Designing a minibinder against the TrpR-like protein YerC/YecD

The target was YerC/YecD, a bacterial protein resembling the tryptophan repressor TrpR. The sequence used here may represent just one domain of it.

Target sequence: MKKPSTKEVDDLYNAILTLNSLDECRRFFRDLLTEYEIKEFVERWKAAQMLADGIPYTQIEAETGLSTRTIARVGRWLKKGKGGYSMMLKRTTK

The starting design was a helical minibinder of 94 residues: SSASERLLRSLMRLLLAKMEEYVEGGKSPEAKARAVKEMERRLFSFMRSYSNDDEILDVLYELYEFIERLANSDNDDDEILEKFRSFVDSYLSQ

Here is the predicted structure of the unmutated complex.
Amino acid sequence: MKKPSTKEVDDLYNAILTLNSLDECRRFFRDLLTEYEIKEFVERWKAAQMLADGIPYTQIEAETGLSTRTIARVGRWLKKGKGGYSMMLKRTTK
Amino acid sequence: SSASERLLRSLMRLLLAKMEEYVEGGKSPEAKARAVKEMERRLFSFMRSYSNDDEILDVLYELYEFIERLANSDNDDDEILEKFRSFVDSYLSQ
């Protein structure tokens, strides 16, 4: 239906690229996102970290509360996506 | 293991049969949704059981890609089935 243009998406990405501190991230994303959306992002990021460490799905479900379907989707993108999870995992853990 | 490999092959045959049933039957949006949901249920259950086995999990992510392509297809269902059948047949012949 209503799909943002590439220019509109890149405008948001460029704004994100200007963030300089944890405080700025907290402020911007709290204004931009609902508390539920932030929780979902945090849990998906944790799932990506756990999947990269080889942790079984059942343990990821218990620790994140995410459904098997959501964990599988994160795993699919980690393995066959655009490389975004892998890139950020290398920068933050290995 | 030999047992987990045999179970994987059985899953592949089951998923292929389910996709064939949908594509070769009536291709309604409701029939597609039911077929995708059932194929995903079977796949995710298998993923939960074998998430410790990287080689099996790699194959499961390939199967997931085909299911996702079907779920997101508007008029490519026959092509997707043909490619999925080829993938499964190739795997089972080895």

The site on the target was mostly helical. It ran from Leu51, the loop residue Pro56, Tyr57, Thr58 and Glu61 to a strongly basic stretch containing Thr68, Arg69, Ala72, Arg73, Gly75, Arg76, Lys79 and Lys80. The binder faced it with its second and third helices and the loop between them.

Nobody measured binding here: every structure and outcome came from computational prediction. Each mutant was built on the best design so far, called the template, and compared with it.

1. Introducing Phe44 to Leu and Glu68 to Asp into the binder raised its predicted affinity for the target. Phe44, on the second helix, had rested against the target's Thr68, Arg69 and Ala72. The smaller leucine kept Thr68 and Arg69, while the binder's Met47 picked up Ala72. On the third helix, Glu68 had only lain alongside the target's Arg76, whereas the shorter aspartate also formed a salt bridge with it. The binder's Glu65 stopped lying against that arginine but kept its own salt bridge. Either the rearranged nonpolar contacts or the new charge pair could have supplied the gain. This mutant became the template.

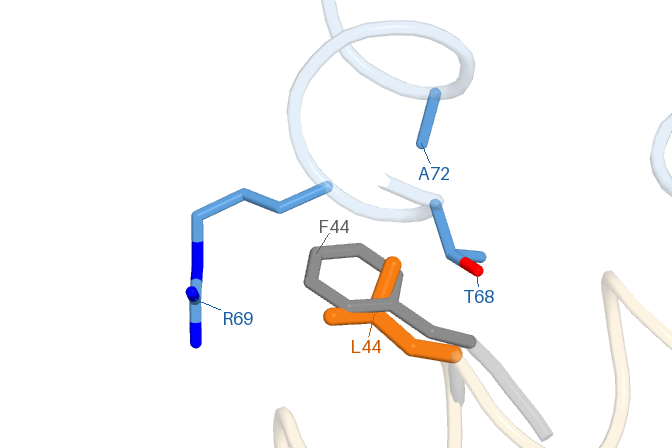
Phe44 to Leu beside Thr68, Arg69 and Ala72, with the old side chain in gray, the new one in orange and the target's residues in blue. Only one of the repeated predictions is pictured each time, with dashes for its possible hydrogen bonds; the description keeps to bonds found in a majority of the models.

2. With Glu40 to Asn and Arg48 to His in place, the binder was predicted to bind much worse. Both positions lay on the second helix, where Glu40 had formed a salt bridge with the target's Arg69, and Arg48 had paired with the target's Glu61 while touching Thr58. Asparagine is neutral and histidine usually is, and each is shorter than the residue it replaced. The mutant could not be placed reliably on the target, so there were no new contacts to read. Lost charge pairing was a likely cause, though the two substitutions could not be separated.

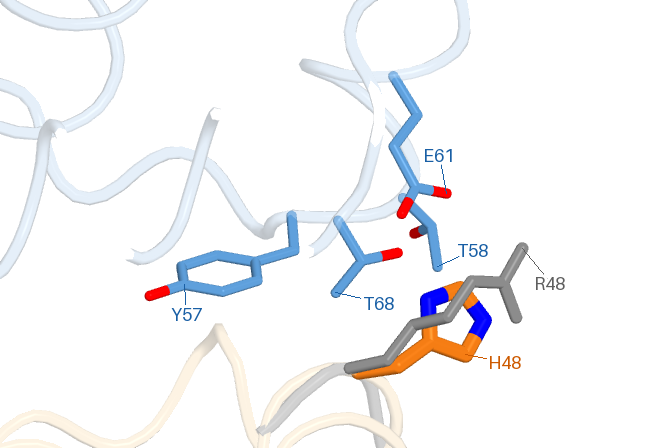
Arg48 to His, overlaid on the template's pose, near the target's Tyr57, Thr58, Glu61 and Thr68.

3. Glu40 to Tyr, on its own, gave a much worse binder in the prediction. The glutamate had both lain against the target's Arg69 and paired with its positive charge. A tyrosine ring can stack on an arginine, but it is bulkier and offers no negative charge, and here no dependable binding arrangement emerged. This single substitution suggested that position 40 needed its acid, and that the change there might have been enough to explain the previous mutant.

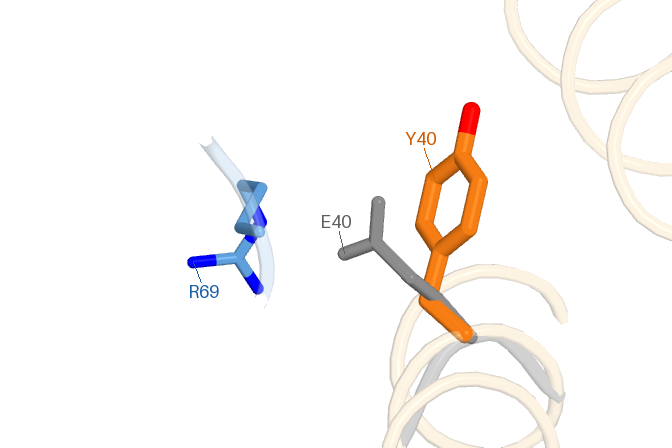
Glu40 to Tyr, overlaid on the template's pose, next to the target's Arg69.

4. For Glu40 to Gly with Glu65 to Gln, predicted binding was far lower. Glycine removed the side chain that had paired with the target's Arg69, and it also tends to loosen a helix. On the third helix, glutamine kept the shape of Glu65 but not the charge behind its salt bridge to the target's Arg76. The model could not settle on a complex. Since replacing Glu40 alone had been so costly, this result said little about position 65.

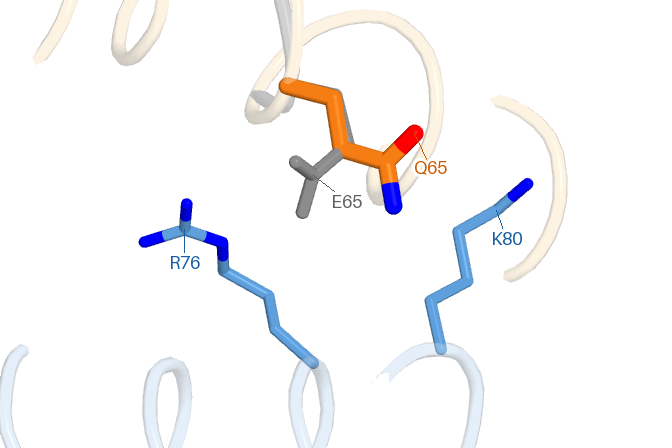
Glu65 to Gln, overlaid on the template's pose, with the target's Arg76 and Lys80.

5. Against the target, Leu44 to Phe with Asn75 to Ser made for a much poorer predicted binder. Leu44 had sat against the target's Thr68 and Arg69, while Asn75, in a binder loop, had made no consistent contact with the target. The mutant's placement was uncertain, and the contacts did not explain why, because the starting design had accommodated Phe44. The ring may have fitted less well once Asp68 was present, or the serine may have altered the loop.

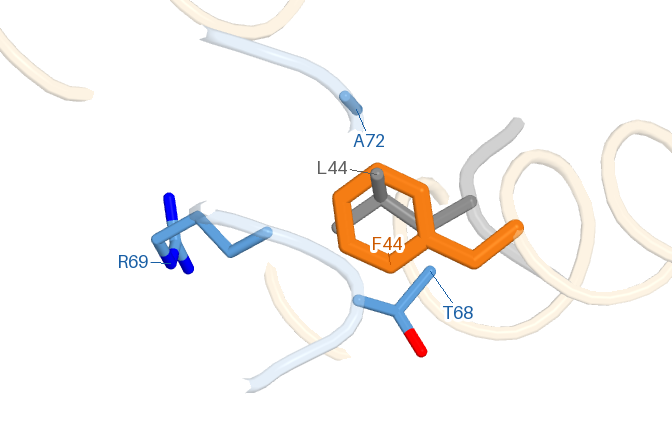
Leu44 to Phe among the target's Thr68, Arg69 and Ala72.

6. Introducing Glu65 to Asp and Asp68 to Ala sharply lowered the binder's predicted affinity. In the template, both third-helix acids had formed salt bridges with the target's Arg76. Aspartate kept the charge at position 65 on a shorter arm, while alanine removed it at position 68. No trustworthy complex was found. Thinning the negative charge opposite such a basic surface was a plausible cause, but neither substitution was tested alone.

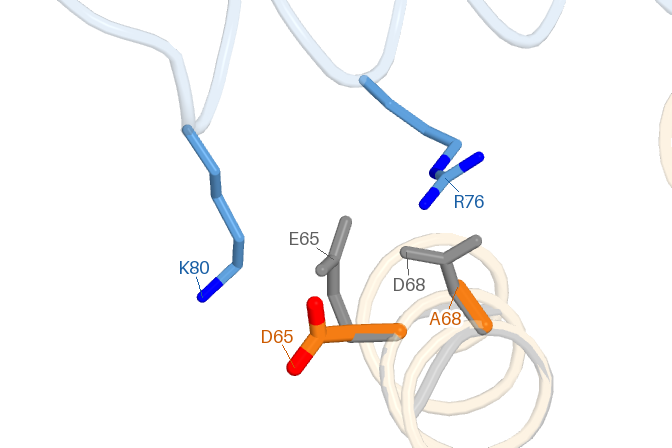
Glu65 to Asp and Asp68 to Ala, overlaid on the template's pose, facing the target's Arg76 and Lys80.

7. Carrying Leu44 to His and Met47 to Phe, the binder was expected to bind much worse. These second-helix neighbors had formed a nonpolar patch, with Leu44 against the target's Thr68 and Arg69, and Met47 against its Tyr57 and Ala72. The substitutions put a polar ring at one position and a rigid, bulky ring at the other. The binder's position on the target became unclear, perhaps because the rings could not adapt to the surface as the aliphatic chains had.

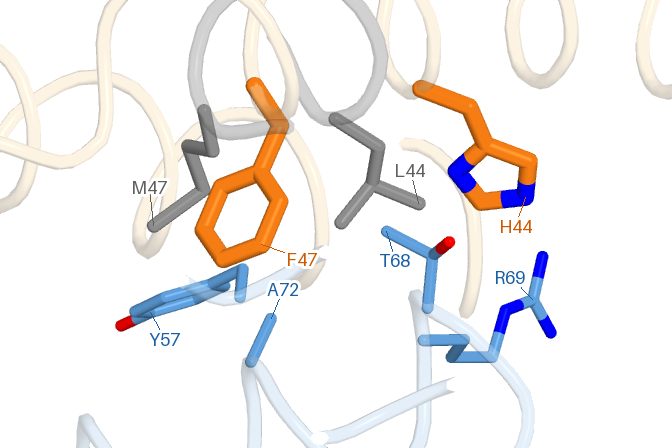
Met47 to Phe and Leu44 to His near the target's Tyr57, Thr68, Arg69 and Ala72.

8. Glu62 to Ala with Asp68 to Leu gave a far weaker predicted binder. Glu62 had paired with the target's Lys80, and Asp68 with its Arg76. Both replacements suit a helix, but neither can balance a positive charge, and the mutant had no well-defined place on the target. The result fitted the idea that the third helix needed an acidic face, without showing which acid mattered more.

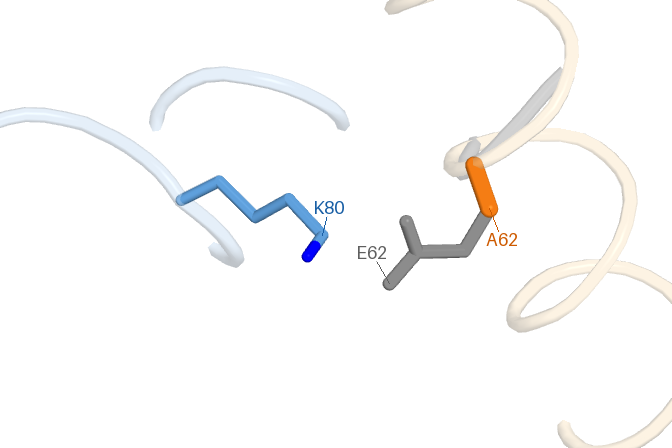
Glu62 to Ala, overlaid on the template's pose, opposite the target's Lys80.

9. For Leu57 to Met with Glu62 to Asp, predicted binding was higher. On the third helix, methionine kept leucine's contact with the target's Tyr57, and aspartate kept glutamate's salt bridge to Lys80. The differences appeared around them. The binder's Asp58 switched its salt bridge from Lys79 to Lys80, its Tyr61 gained contact with Lys80, and its Met47 lost contact with Tyr57. A closer gathering around Lys80 may have helped, as may methionine's flexibility. Both substitutions were carried into the new template.

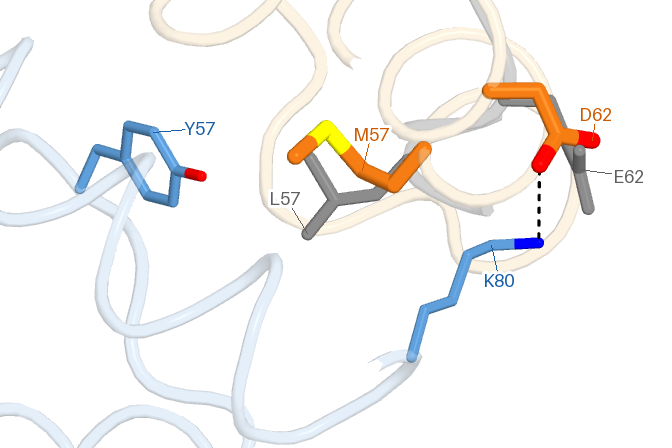
Glu62 to Asp and Leu57 to Met with the target's Tyr57 and Lys80.

10. Against the target, Glu65 to Arg with Asp68 to Ser made for a much worse binder in the model. Both acids had paired with the target's Arg76. Serine removed one negative charge and arginine reversed the other, so attraction probably gave way to repulsion. The model could not dock this mutant with any certainty. As in the earlier mutants that lost the acid at position 68, a second substitution shared the possible blame.

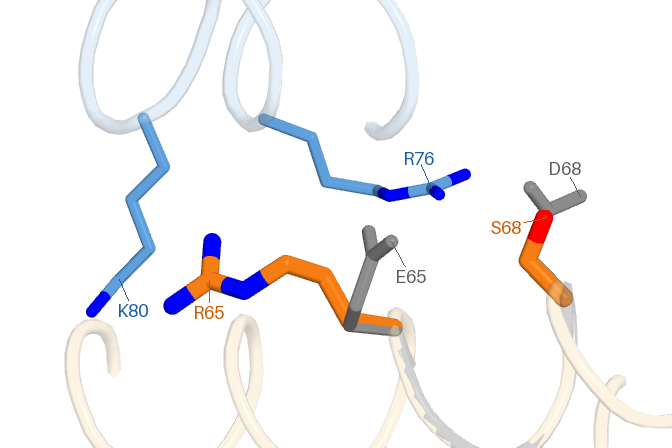
Glu65 to Arg and Asp68 to Ser, overlaid on the template's pose, near the target's Arg76 and Lys80.

11. Introducing Met57 to Trp and Tyr61 to Trp greatly reduced predicted affinity. Met57 had touched the target's Tyr57. The binder's Tyr61 had hydrogen-bonded to that same tyrosine while lying across Gly75, Arg76, Lys79 and Lys80. Glycine's lack of a side chain lets a ring come close to a helix, but tryptophan is larger than tyrosine and lacks its hydroxyl. No reliable complex formed in the model, possibly through crowding or the loss of that hydrogen bond.

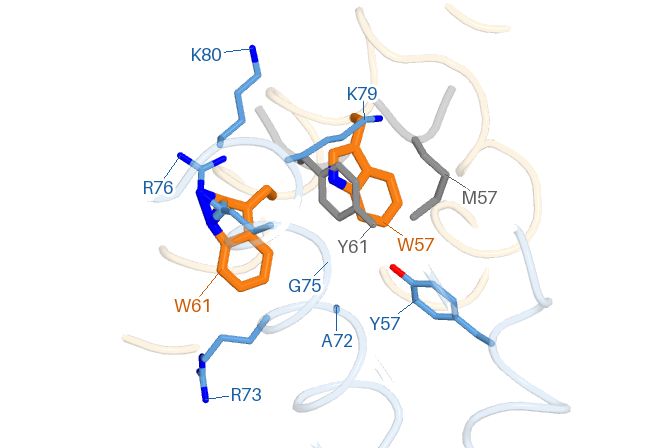
Tyr61 to Trp and Met57 to Trp beside the target's Tyr57 and its residues from Ala72 to Lys80, including Gly75 and Arg76.

12. With Leu44 to Ile and Met57 to Arg in place, the binder was predicted to bind far worse, and its placement was again unresolved. Leu44 had fitted against the target's Thr68 and Arg69. Isoleucine is the same size but branches next to the backbone, which changes its fit and suits a helix less well. Arginine brought a positive charge to the spot beside the target's Tyr57, where nonpolar leucine and methionine had both served. Either change could have been responsible.

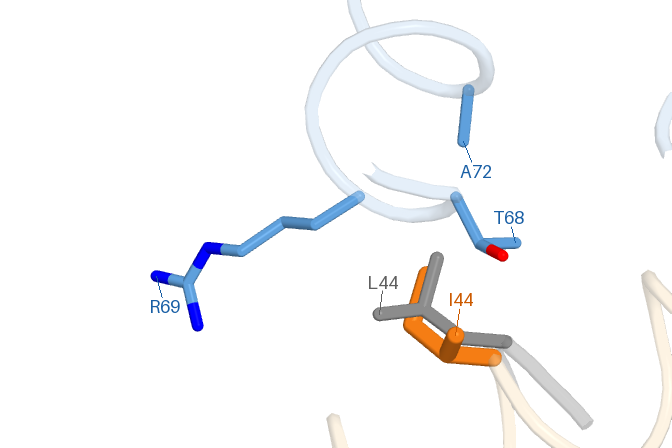
Leu44 to Ile against the target's Thr68, Arg69 and Ala72.

13. Asp58 to Ser gave a worse predicted binder, though one that still had a defined place on the target. The aspartate, on the third helix, had formed a salt bridge with the target's Lys80. Serine reached the same lysine with a hydrogen bond, and the binder's loop residue Asn52 gained contact with the target's Pro56. In this template, the neutral bond and the added contact apparently did not make up for the charge pair.

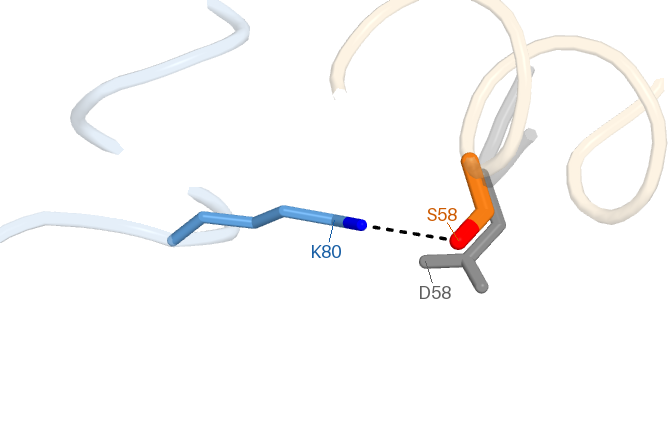
Asp58 to Ser next to the target's Lys80.

14. For Tyr64 to Leu, predicted binding was higher. The tyrosine, on the third helix, had lain against the target's Ala72 and Arg76, whereas leucine touched Ala72 and Arg73. The binder's Glu40 gained a salt bridge to Arg73, its Asp58 came against Lys79, and its Glu65 lay along Arg76 again. Asp68, meanwhile, lost its contact and salt bridge with Arg76. The smaller side chain probably suited the space over Ala72 and let the nearby arginines find different partners. This mutant became the template.

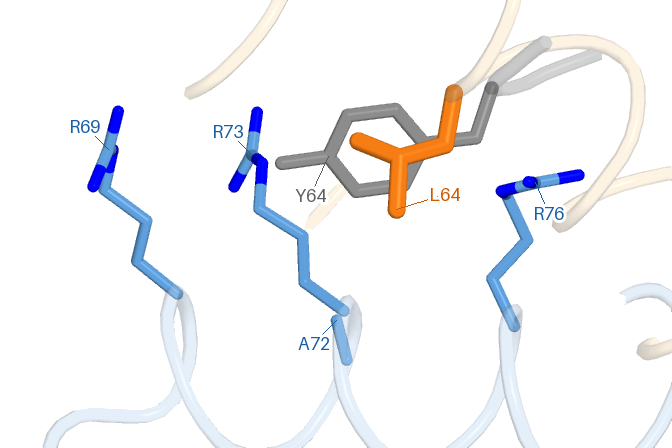
Tyr64 to Leu among the target's Arg69, Ala72, Arg73 and Arg76.

15. Against the target, Glu65 to Gly with Ala71 to Glu made for a better predicted binder. Glycine gave up the salt bridge to the target's Arg76 and only grazed that residue, and the binder's Asp58 lost contact with Lys79. Farther along the third helix, Ala71 had made no lasting contact, but glutamate there formed a salt bridge with the target's Arg69. That new pair was the more obvious source of the gain, although it was not tested alone. The acid at position 65 was evidently dispensable in this setting, and both substitutions joined the template.

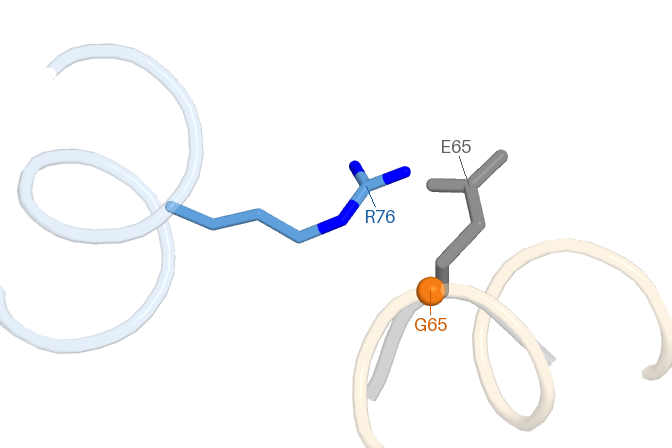
Glu65 to Gly beside the target's Arg76.

16. Introducing Asp58 to Ser into this template left its predicted affinity about the same. As in mutant 13, a salt bridge to the target's Lys80 became a hydrogen bond. The contacts did not explain why the exchange now cost less, though the salt bridges gained elsewhere may have made this one less important. With no clear gain, the template kept Asp58.

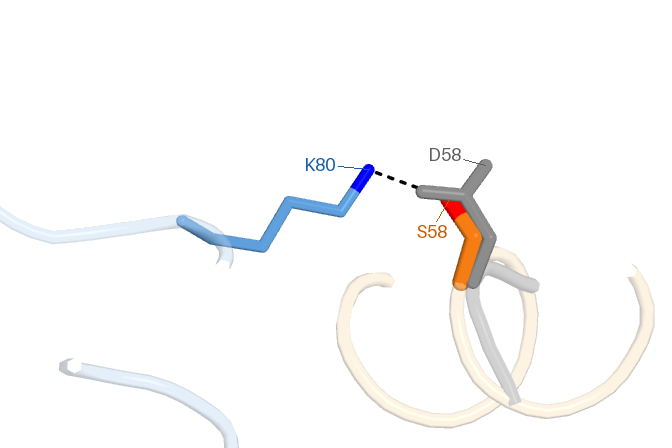
Asp58 to Ser facing the target's Lys80.

The best design overall was mutant 15, which carried Leu44, Met57, Asp62, Leu64, Gly65, Asp68 and Glu71 as its changes from the start. It was predicted to bind far better than the starting design, and its interface was modelled with confidence. In that model, Asp68 paired with the target's Arg73, and Leu64 touched Arg76 as well as Ala72 and Arg73.

Final sequence: SSASERLLRSLMRLLLAKMEEYVEGGKSPEAKARAVKEMERRLLSFMRSYSNDDEIMDVLYDLLGFIDRLENSDNDDDEILEKFRSFVDSYLSQ

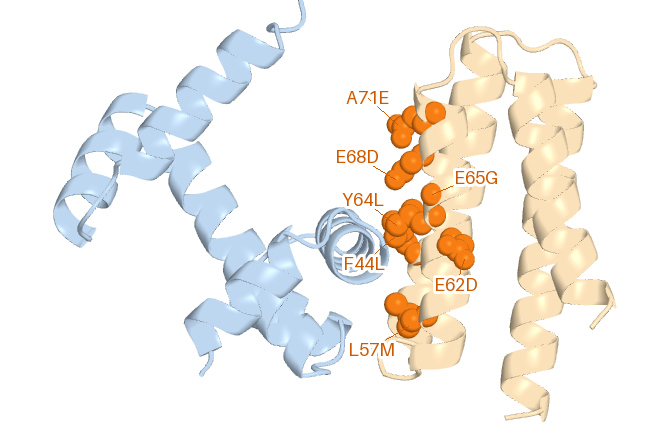
The whole final complex, with the target in pale blue, the binder in pale orange and the side chains that differ from the start as orange spheres.

For this target, the predictions favored a binder that met the basic stretch with well-placed acids. Glu40 had the clearest support, pairing with the target's Arg69 and Arg73, and every mutant that replaced it fared much worse. Glu71 added a partner for Arg69, Asp68 served Arg73, and Asp62 and Asp58 met Lys80. Not every acid was required: Glu65 could go when Glu71 arrived, and serine at position 58 was tolerated in the final setting. Opposite the target's Glu61, the binder kept a positive charge in Arg48.

Between these charges, the predictions favored medium-sized nonpolar side chains: Leu44 against the target's Thr68 and Arg69, Met47 and Leu64 over its Ala72, and Met57 against its Tyr57. The binder's Tyr61 lay over Gly75 and hydrogen-bonded to Tyr57, while its Ser51 bonded to that tyrosine's backbone. The changes to avoid were removing the acid at position 40 and, on the less certain evidence of paired substitutions, neutralizing position 62 or 68, putting histidine at 48, adding arginine at 57 or 65, or introducing larger rings at 44, 47, 57 or 61.